Scientist: A helix-borne tryptophan stands out at this site on the C-terminal domain of ribosomal protein bL12. The binder is an antibody Fv, numbered sequentially along each chain.

Target: MEGEYFALVCDGVPILVVLTDTGPNLLEAVKVVSRHTGLSLWHSKLLLGDLPATLLDDVTGDRAERLITDLRTVGAAAEIRYR

Starting design: VH: EVKLEESGGGLVQPGGSMKLSCAASGFTFSSYEMDWVRQSPEKGLEWVAEILQKSVDYAIHYAESVKGRFTVSRDDSKSSVYLQMNSLRAEDTGIYYCSGVDGPYWGQGTLVTVSA VL: QVVLTQSPGIMSASPGEKVTITCSASSSVDFMYWFQQKPGTSPKLWIYSTSDLASGVPARFRGSGSGTSYSLTISRMEAEDAATYYCQQNDKGIMTFGGGTKLEIK

In silico complex, binder last:
Amino acid sequence: MEGEYFALVCDGVPILVVLTDTGPNLLEAVKVVSRHTGLSLWHSKLLLGDLPATLLDDVTGDRAERLITDLRTVGAAAEIRYR
Amino acid sequence: EVKLEESGGGLVQPGGSMKLSCAASGFTFSSYEMDWVRQSPEKGLEWVAEILQKSVDYAIHYAESVKGRFTVSRDDSKSSVYLQMNSLRAEDTGIYYCSGVDGPYWGQGTLVTVSA
Amino acid sequence: QVVLTQSPGIMSASPGEKVTITCSASSSVDFMYWFQQKPGTSPKLWIYSTSDLASGVPARFRGSGSGTSYSLTISRMEAEDAATYYCQQNDKGIMTFGGGTKLEIK
Repeated sequence: MEGEYFALVCDGVPILVVLTDTGPNLLEAVKVVSRHTGLSLWHSKLLLGDLPATLLDDVTGDRAERLITDLRTVGAAAEIRYR
Repeated sequence: EVKLEESGGGLVQPGGSMKLSCAASGFTFSSYEMDWVRQSPEKGLEWVAEILQKSVDYAIHYAESVKGRFTVSRDDSKSSVYLQMNSLRAEDTGIYYCSGVDGPYWGQGTLVTVSA
Repeated sequence: QVVLTQSPGIMSASPGEKVTITCSASSSVDFMYWFQQKPGTSPKLWIYSTSDLASGVPARFRGSGSGTSYSLTISRMEAEDAATYYCQQNDKGIMTFGGGTKLEIK
């Protein structure tokens, strides 16, 4: 009795957080994005100028949910996507 | 605990070169944009350069006063940012700080003196 | 580039006095930062995104403003608040600083 195993390719699917709506107050959304992405307020504003915008890439579900929750508090909308 | 530590400063003649280093710890360095800022009695606080994180392709920008003479770089595997300074001038004299995203993290600074 | 003009350049205040430091921008900016610096130390972020206090900053500090006019206010001056305060902005990706306001205790 012997088994021969092919090498398994474990396709990790990175979790993305994508902003779809900046909400009623752009500058408040910019502040939330800056805090979570490590970008300056200026570069965060640039990022939000071209929706949909990938805010986080290859992150944990916990980090993604924290960002989405904070964005919701300022009326913005983001979603988790899988690549 | 976040820590930024600049090094590499000293005395240099006009026209000379010097490389500054900034070692970071206590945060996910690779996720943050980094800046060099200098301070002198004559010009106060003056931005020098920024280098963004991998997610925005390590984009780099320079103050007009240092373009073509200074080169900023980073090594995420060493959690370090660098500033290569060439063709130094007296007006480049000052304390050089590295700073992380929107300024909550500043090092102690390293003194650069450009004098004949 | 955006020029930041701080006023006053130097001032004194007695303990308990209200202090207001202003920062005027040569063109409209979205956000203002404030830094505190004491002699022999590096600048410390004090207020970010115009009105948000940095960690450990006493609640007597307040940041406010919009457009071209911003301020840092201390509701009741304390001796430990004596320092130089700088405003800073980075609109359009070009970071600039004010010339500083040296605040002294009487």

Colleague: That is Trp42. Residues marked HC or LC belong to the binder's heavy or light chain, and the rest are the target's. All structures and outcomes here are computed predictions, not measurements.

Scientist: The first round changes HC leucine 52, against His43, to phenylalanine, and LC lysine 92, against Trp42, to leucine. Does that hurt binding?

Colleague: Yes, predicted binding falls sharply, and no reliable pose emerges. The larger ring may crowd His43, but either substitution could be responsible.

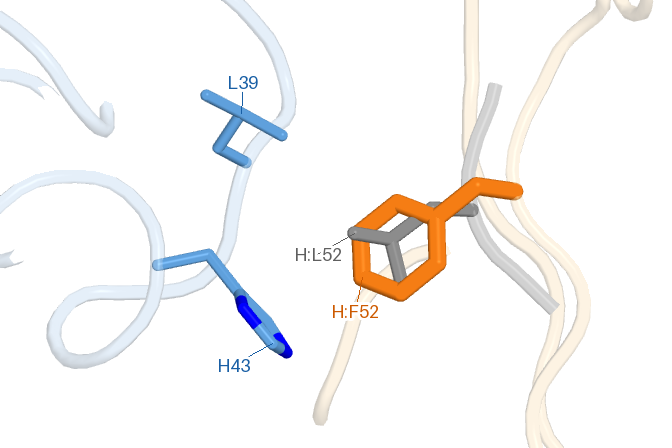
HC leucine 52 to phenylalanine, overlaid on the earlier pose near Leu39 and His43, with the old side chain gray, the new orange and target residues blue. The close-ups each come from a single predicted structure, whose polar contacts are dashed; the text follows the consensus of the predictions, so the two can differ.

Scientist: HC Asp102 touches Ser40 and hydrogen-bonds to Ser34 and the Leu41 backbone; LC Ser49 touches Lys31. How do HC aspartate 102 to glutamate and LC serine 49 to methionine compare?

Colleague: They probably underperform the starting design, and the pose is uncertain. Both are longer and may overfill their spaces.

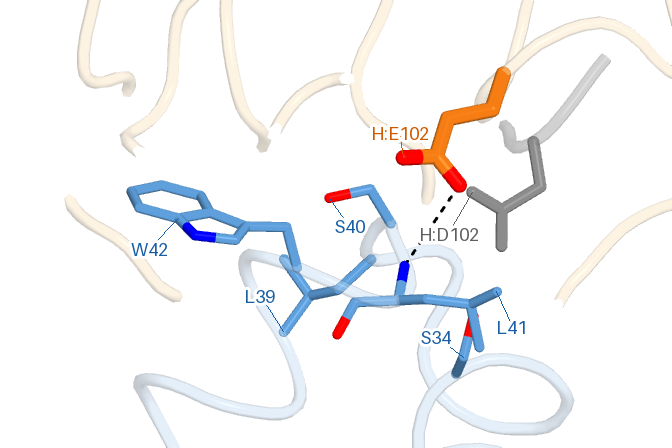
HC aspartate 102 to glutamate, near Ser34, Ser40 and Leu41.

Scientist: HC Ser31 grazes Thr37 and Gly38, while LC Asn90 grazes Ser40 and Trp42. Should HC serine 31 to glutamate with LC asparagine 90 to histidine be avoided?

Colleague: No, the pair boosts predicted binding and becomes the best design so far. HC Glu31 forms a salt bridge with Arg63, and LC His90 rests against Trp42. Either the charge pairing or the ring contact could explain the gain.

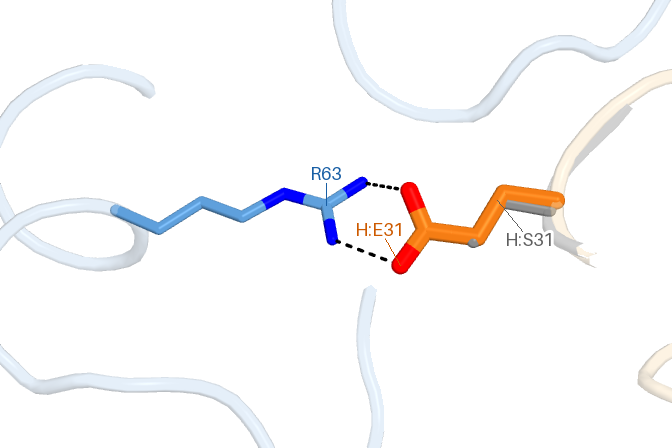
HC serine 31 to glutamate, with Arg63.

Scientist: LC Gly93 just brushes Trp42. Should I expect LC glycine 93 to asparagine to boost binding?

Colleague: No, expect little change. It hydrogen-bonds to Trp42, perhaps only repaying the cost of displacing water, and is not kept.

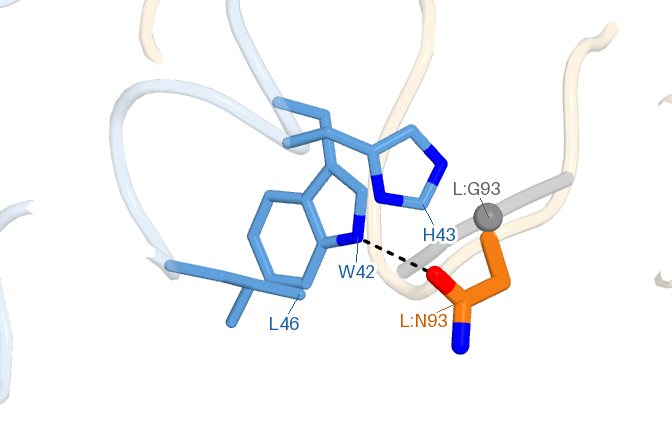
LC glycine 93 to asparagine, near Trp42, His43 and Leu46.

Scientist: HC Glu33 hydrogen-bonds to Ser40 and the Gly38 backbone, and touches Leu39 and His43. LC Asp30 lies against Leu27 and salt-bridges Lys45. Do HC glutamate 33 to serine and LC aspartate 30 to tryptophan hurt?

Colleague: Yes, modelled binding weakens. HC Ser33 retains only the backbone bond to Gly38. LC Trp30 still touches Leu27 and Lys45 but offers no charge. Both polar losses plausibly matter.

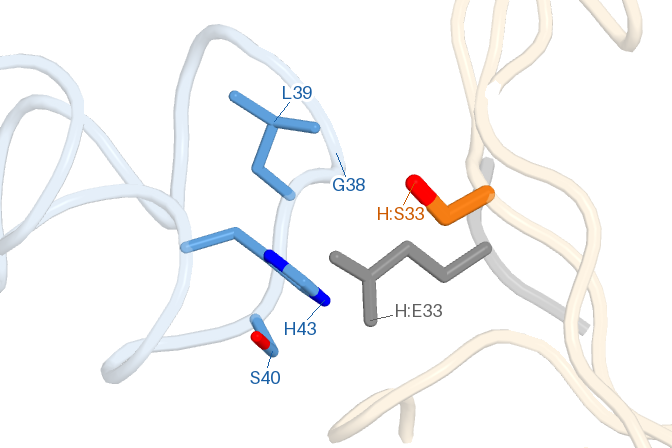
HC glutamate 33 to serine, beside Gly38, Leu39, Ser40 and His43.

Scientist: HC Asp102 now only skims Ser34 and Leu39, while LC Phe31 nestles among Leu27, Val30, Lys31 and Leu41. How do HC aspartate 102 to tyrosine and LC phenylalanine 31 to methionine fare?

Colleague: They probably fall far below the best design so far, with no dependable pose. Tyrosine may be too bulky, and methionine may cover that greasy patch less well than a flat ring.

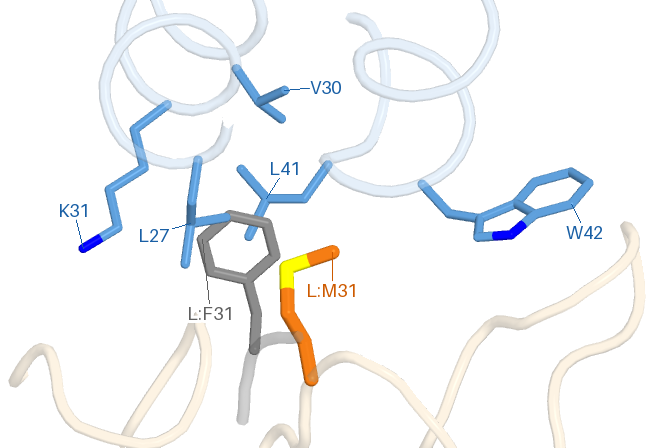
LC phenylalanine 31 to methionine, among Leu27, Val30, Lys31 and Leu41.

Scientist: HC Val101 lightly touches Gly38, Leu39 and Ser40. Should I avoid HC valine 101 to methionine together with LC aspartate 30 to glycine, at the Leu27 and Lys45 contact?

Colleague: Yes, predicted binding drops steeply and the pose is unresolved. Glycine cannot pair with Lys45, though methionine may also crowd the target's loop.

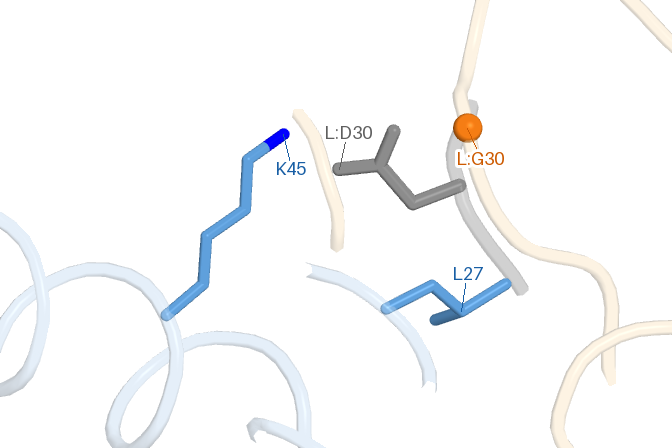
LC aspartate 30 to glycine, near Leu27 and Lys45.

Scientist: LC Asp52 salt-bridges Lys31. Should I expect a boost from LC aspartate 52 to glycine?

Colleague: No, expect a large decline, with no trustworthy pose. This lone substitution suggests the charge pair matters greatly, although glycine could also loosen the binder's loop.

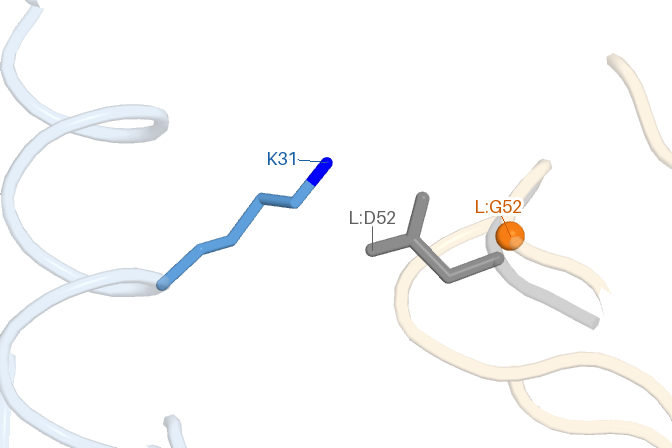
LC aspartate 52 to glycine, overlaid on the earlier pose beside Lys31.

Scientist: HC Gln53 hydrogen-bonds to the Thr37 backbone and touches Leu39. Does HC glutamine 53 to leucine hurt?

Colleague: No, predicted binding is essentially unchanged, and it is not adopted. Leucine keeps the Leu39 contact without the bond. HC Val56 leaves Leu39 while HC Glu33 gains a hydrogen bond to His43, so the changes may cancel.

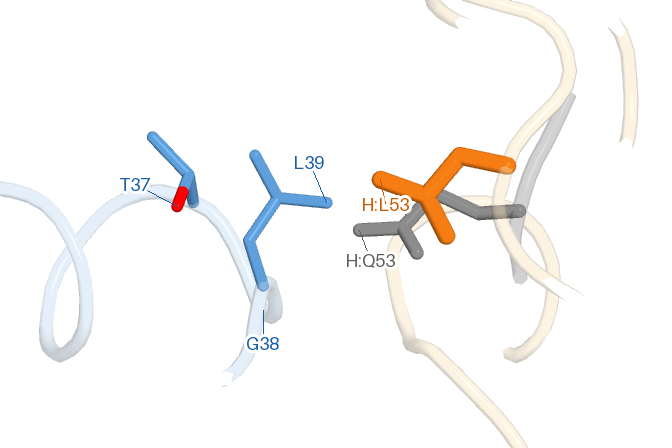
HC glutamine 53 to leucine, near Thr37, Gly38 and Leu39.

Scientist: How does LC aspartate 30 to tyrosine do alone, at that contact with Leu27 and Lys45?

Colleague: It probably underperforms the best design so far. Tyrosine touches both residues but loses the salt bridge, suggesting that bulk cannot replace charge here.

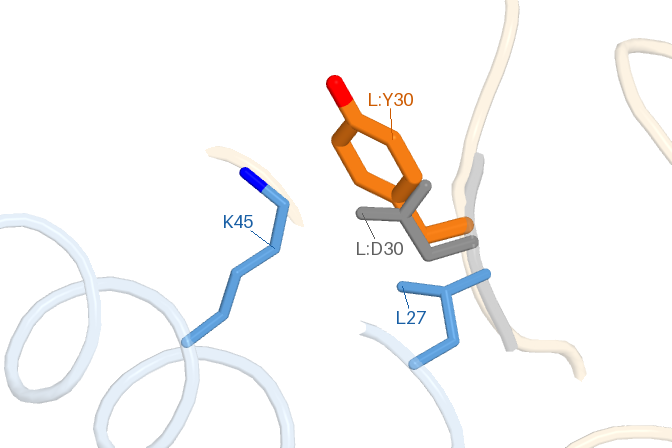
LC aspartate 30 to tyrosine, against Leu27 and Lys45.

Scientist: Should I avoid LC aspartate 30 to threonine with LC phenylalanine 31 to methionine, the neighbours covering Lys45 and the patch around Leu27?

Colleague: Yes, computed binding drops heavily, leaving no credible pose. Removing both the acid and the ring probably strips this edge of its grip.

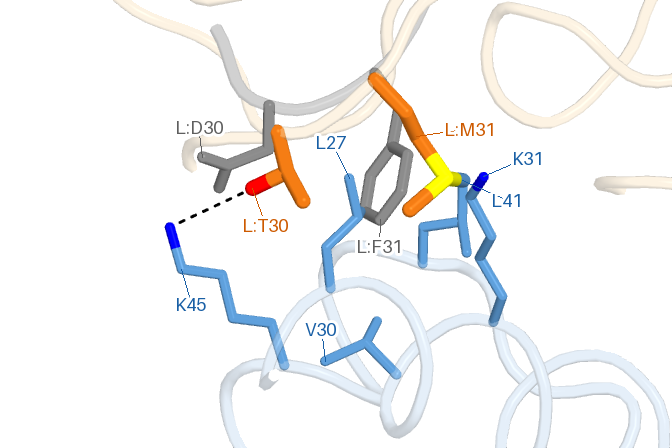
LC phenylalanine 31 to methionine and LC aspartate 30 to threonine, near Leu27, Val30, Lys31, Leu41 and Lys45.

Scientist: HC Tyr32 rests on Gly38, and LC Ser49 on Lys31. Should I expect HC tyrosine 32 to leucine with LC serine 49 to aspartate to help?

Colleague: No, expect a decline. Both keep their contacts, and HC Val101 settles against Leu39, but LC Asp52 loses its Lys31 bridge and LC Asp30 packs less against Lys45. The added acid may disturb the existing pairing, though the leucine could contribute.

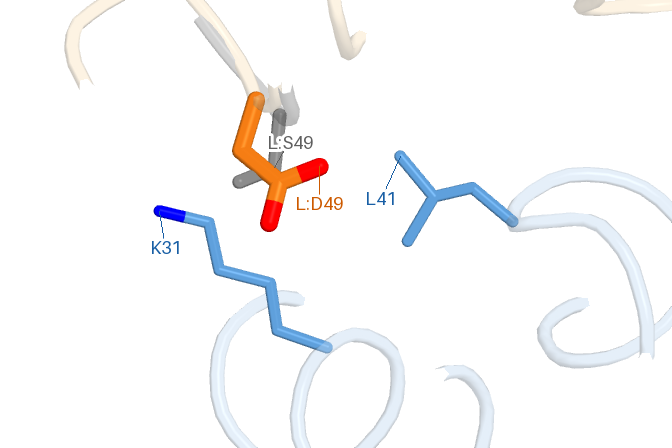
LC serine 49 to aspartate, near Lys31 and Leu41.

Scientist: This round changes HC valine 101 to threonine, LC serine 51 to tyrosine and LC aspartate 52 to proline. The valine skims Gly38 through Ser40, the serine brushes Lys31, and the aspartate bridges to it. Does that hurt?

Colleague: Yes, predicted binding is much weaker, and no pose is convincing. Losing the Lys31 partner again is a likely cause, though not isolated here.

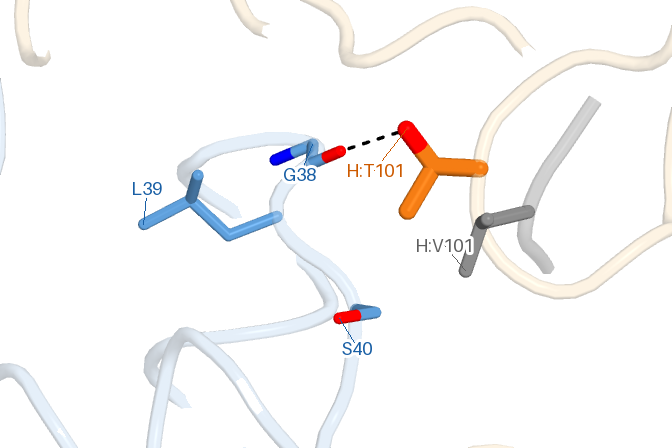
HC valine 101 to threonine, beside Gly38, Leu39 and Ser40.

Scientist: HC Pro104 makes no lasting target contact. How does HC proline 104 to lysine compare?

Colleague: It probably outperforms the best design so far, and takes its place. Lysine makes no lasting contact either, while HC Glu33 loses its Gly38 backbone bond and HC Gln53 leaves Leu39. The contacts don't explain the gain.

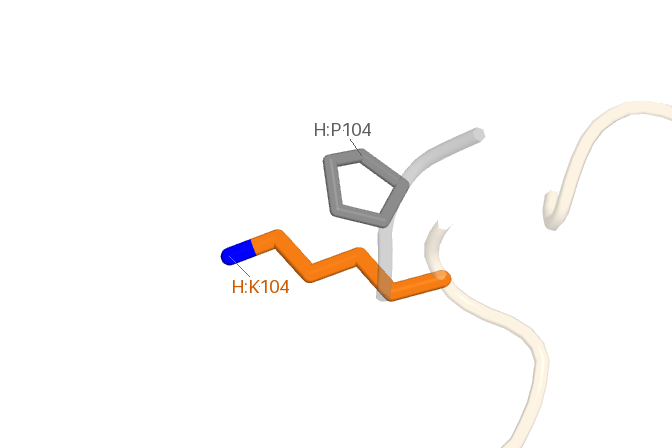
HC proline 104 to lysine, with the old binder overlaid on the new pose and no target residue close enough to draw.

Scientist: HC Glu50 touches and hydrogen-bonds to His43, and LC Tyr33 lies against Leu41. Should HC glutamate 50 to asparagine with LC tyrosine 33 to aspartate be avoided?

Colleague: Yes, predicted binding drops greatly. Both shorter side chains lose hold of the target. HC Glu33 and HC Asp102 also stop packing against Ser40, and the latter loses its Leu41 backbone bond, so the centre seems to loosen.

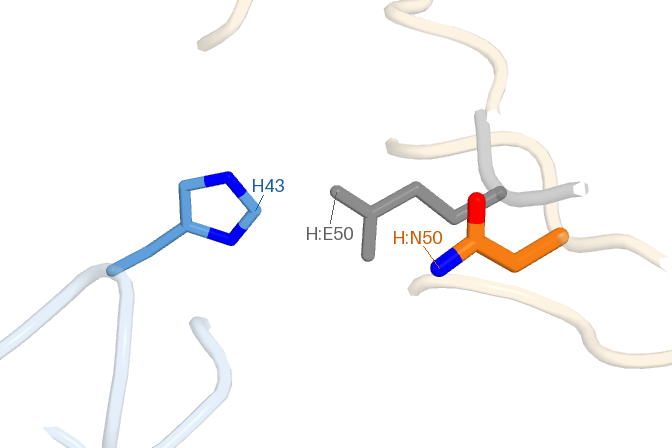
HC glutamate 50 to asparagine, with His43.

Scientist: LC Asp91 touches Trp42, LC Gly93 brushes it, and LC Met95 has no lasting contact. Should I expect a boost from LC aspartate 91 to serine, glycine 93 to asparagine and methionine 95 to arginine?

Colleague: Yes, a large boost is likely, making this the best design so far. LC Ser91 stays against Trp42, LC Asn93 hydrogen-bonds to it, LC Arg95 grazes Ser40, and LC His90 gains a hydrogen bond to Ser40. Asparagine alone was neutral earlier, so the gain probably involves the others, perhaps by removing an acid beside the ring or repositioning the loop.

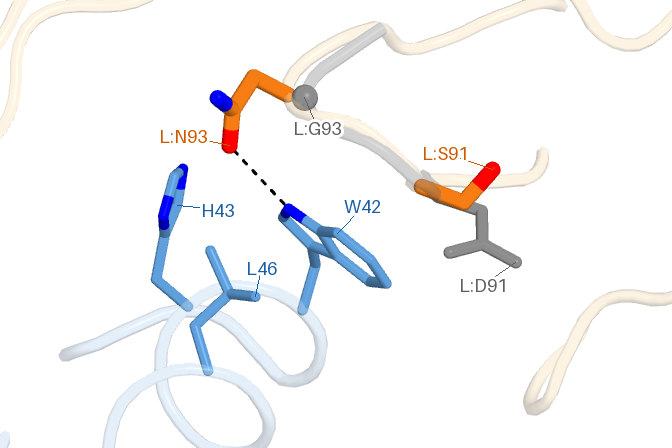
LC glycine 93 to asparagine and LC aspartate 91 to serine, near Trp42, His43 and Leu46.

Scientist: HC Glu31 bridges to Arg63, HC Asp102 holds Ser40 and the Leu41 backbone, and LC Tyr33 touches Leu41. Do HC glutamate 31 to threonine, HC aspartate 102 to threonine and LC tyrosine 33 to arginine hurt?

Colleague: Yes, severely in the prediction, with no settled pose. Losing acids and placing a charge beside Leu41 could each contribute.

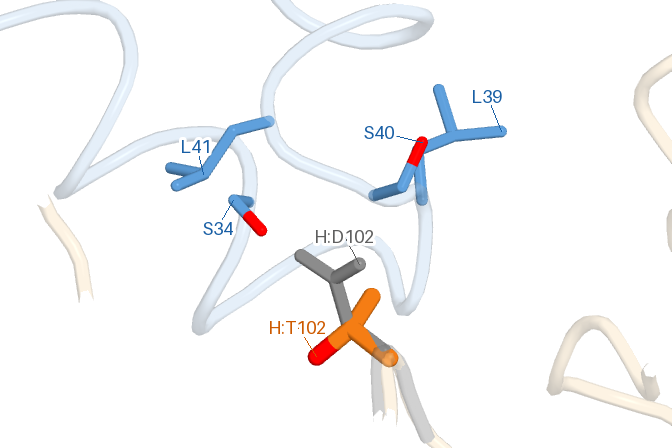
HC aspartate 102 to threonine, overlaid on the earlier pose near Ser34, Leu39, Ser40 and Leu41.

Scientist: How about HC glutamate 31 to glutamine, LC serine 49 to phenylalanine and LC histidine 90 to isoleucine? The originals meet Arg63, Lys31, and Ser40 with Trp42, respectively.

Colleague: They probably underperform the best design so far by a wide margin. HC Gln31 merely grazes Arg63 and His36 through Gly38, and LC Ile90 keeps Trp42 but loses the Ser40 bond. LC Phe49 spreads over Leu27, Val30, Lys31 and Leu41, apparently displacing LC Phe31 from Leu27 and Val30 toward Trp42. LC Asp30 also leaves Leu27.

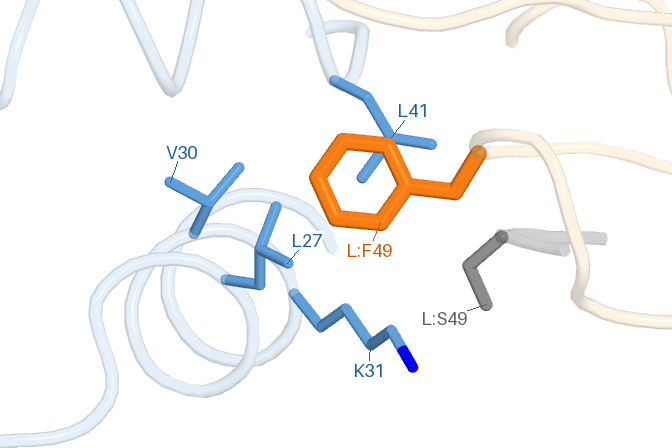
LC serine 49 to phenylalanine, among Leu27, Val30, Lys31 and Leu41.

Scientist: Which design is best overall?

Colleague: The one carrying HC Glu31 and HC Lys104 with LC His90, LC Ser91, LC Asn93 and LC Arg95. It is predicted to bind far better than the start, with a confidently modelled interface.

Final design: VH: EVKLEESGGGLVQPGGSMKLSCAASGFTFSEYEMDWVRQSPEKGLEWVAEILQKSVDYAIHYAESVKGRFTVSRDDSKSSVYLQMNSLRAEDTGIYYCSGVDGKYWGQGTLVTVSA VL: QVVLTQSPGIMSASPGEKVTITCSASSSVDFMYWFQQKPGTSPKLWIYSTSDLASGVPARFRGSGSGTSYSLTISRMEAEDAATYYCQQHSKNIRTFGGGTKLEIK

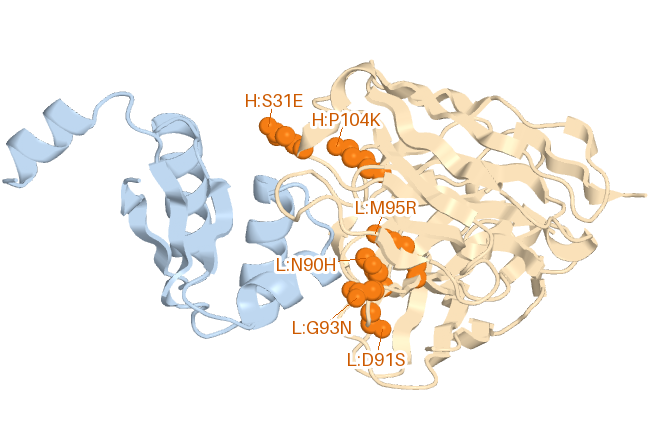
The final complex, with the target pale blue, the binder pale orange and side chains that differ from the start as orange spheres.

Scientist: So what does this target want?

Colleague: The predictions favor acids facing its basic residues: LC Asp52 for Lys31, LC Asp30 for Lys45 and HC Glu31 for Arg63. Single substitutions support the first two. The rest of the interface is inferred mostly from combined changes. The hydrophobic patch of Leu27, Val30 and Leu41 suits the rings of LC Phe31 and LC Tyr33. Ser40, the Leu41 backbone and His43 suit hydrogen-bonding acids at HC 33, 102 and 50. Trp42 suits a histidine ring at LC 90 and small, neutral polar groups at LC 91 and 93.

HC 53 tolerates leucine, and lysine is favored over proline at HC 104 without an evident contact. The predictions argue against trading the lysine-facing acids for neutral side chains and, less certainly, against added bulk at HC 52, HC 102 or LC 49.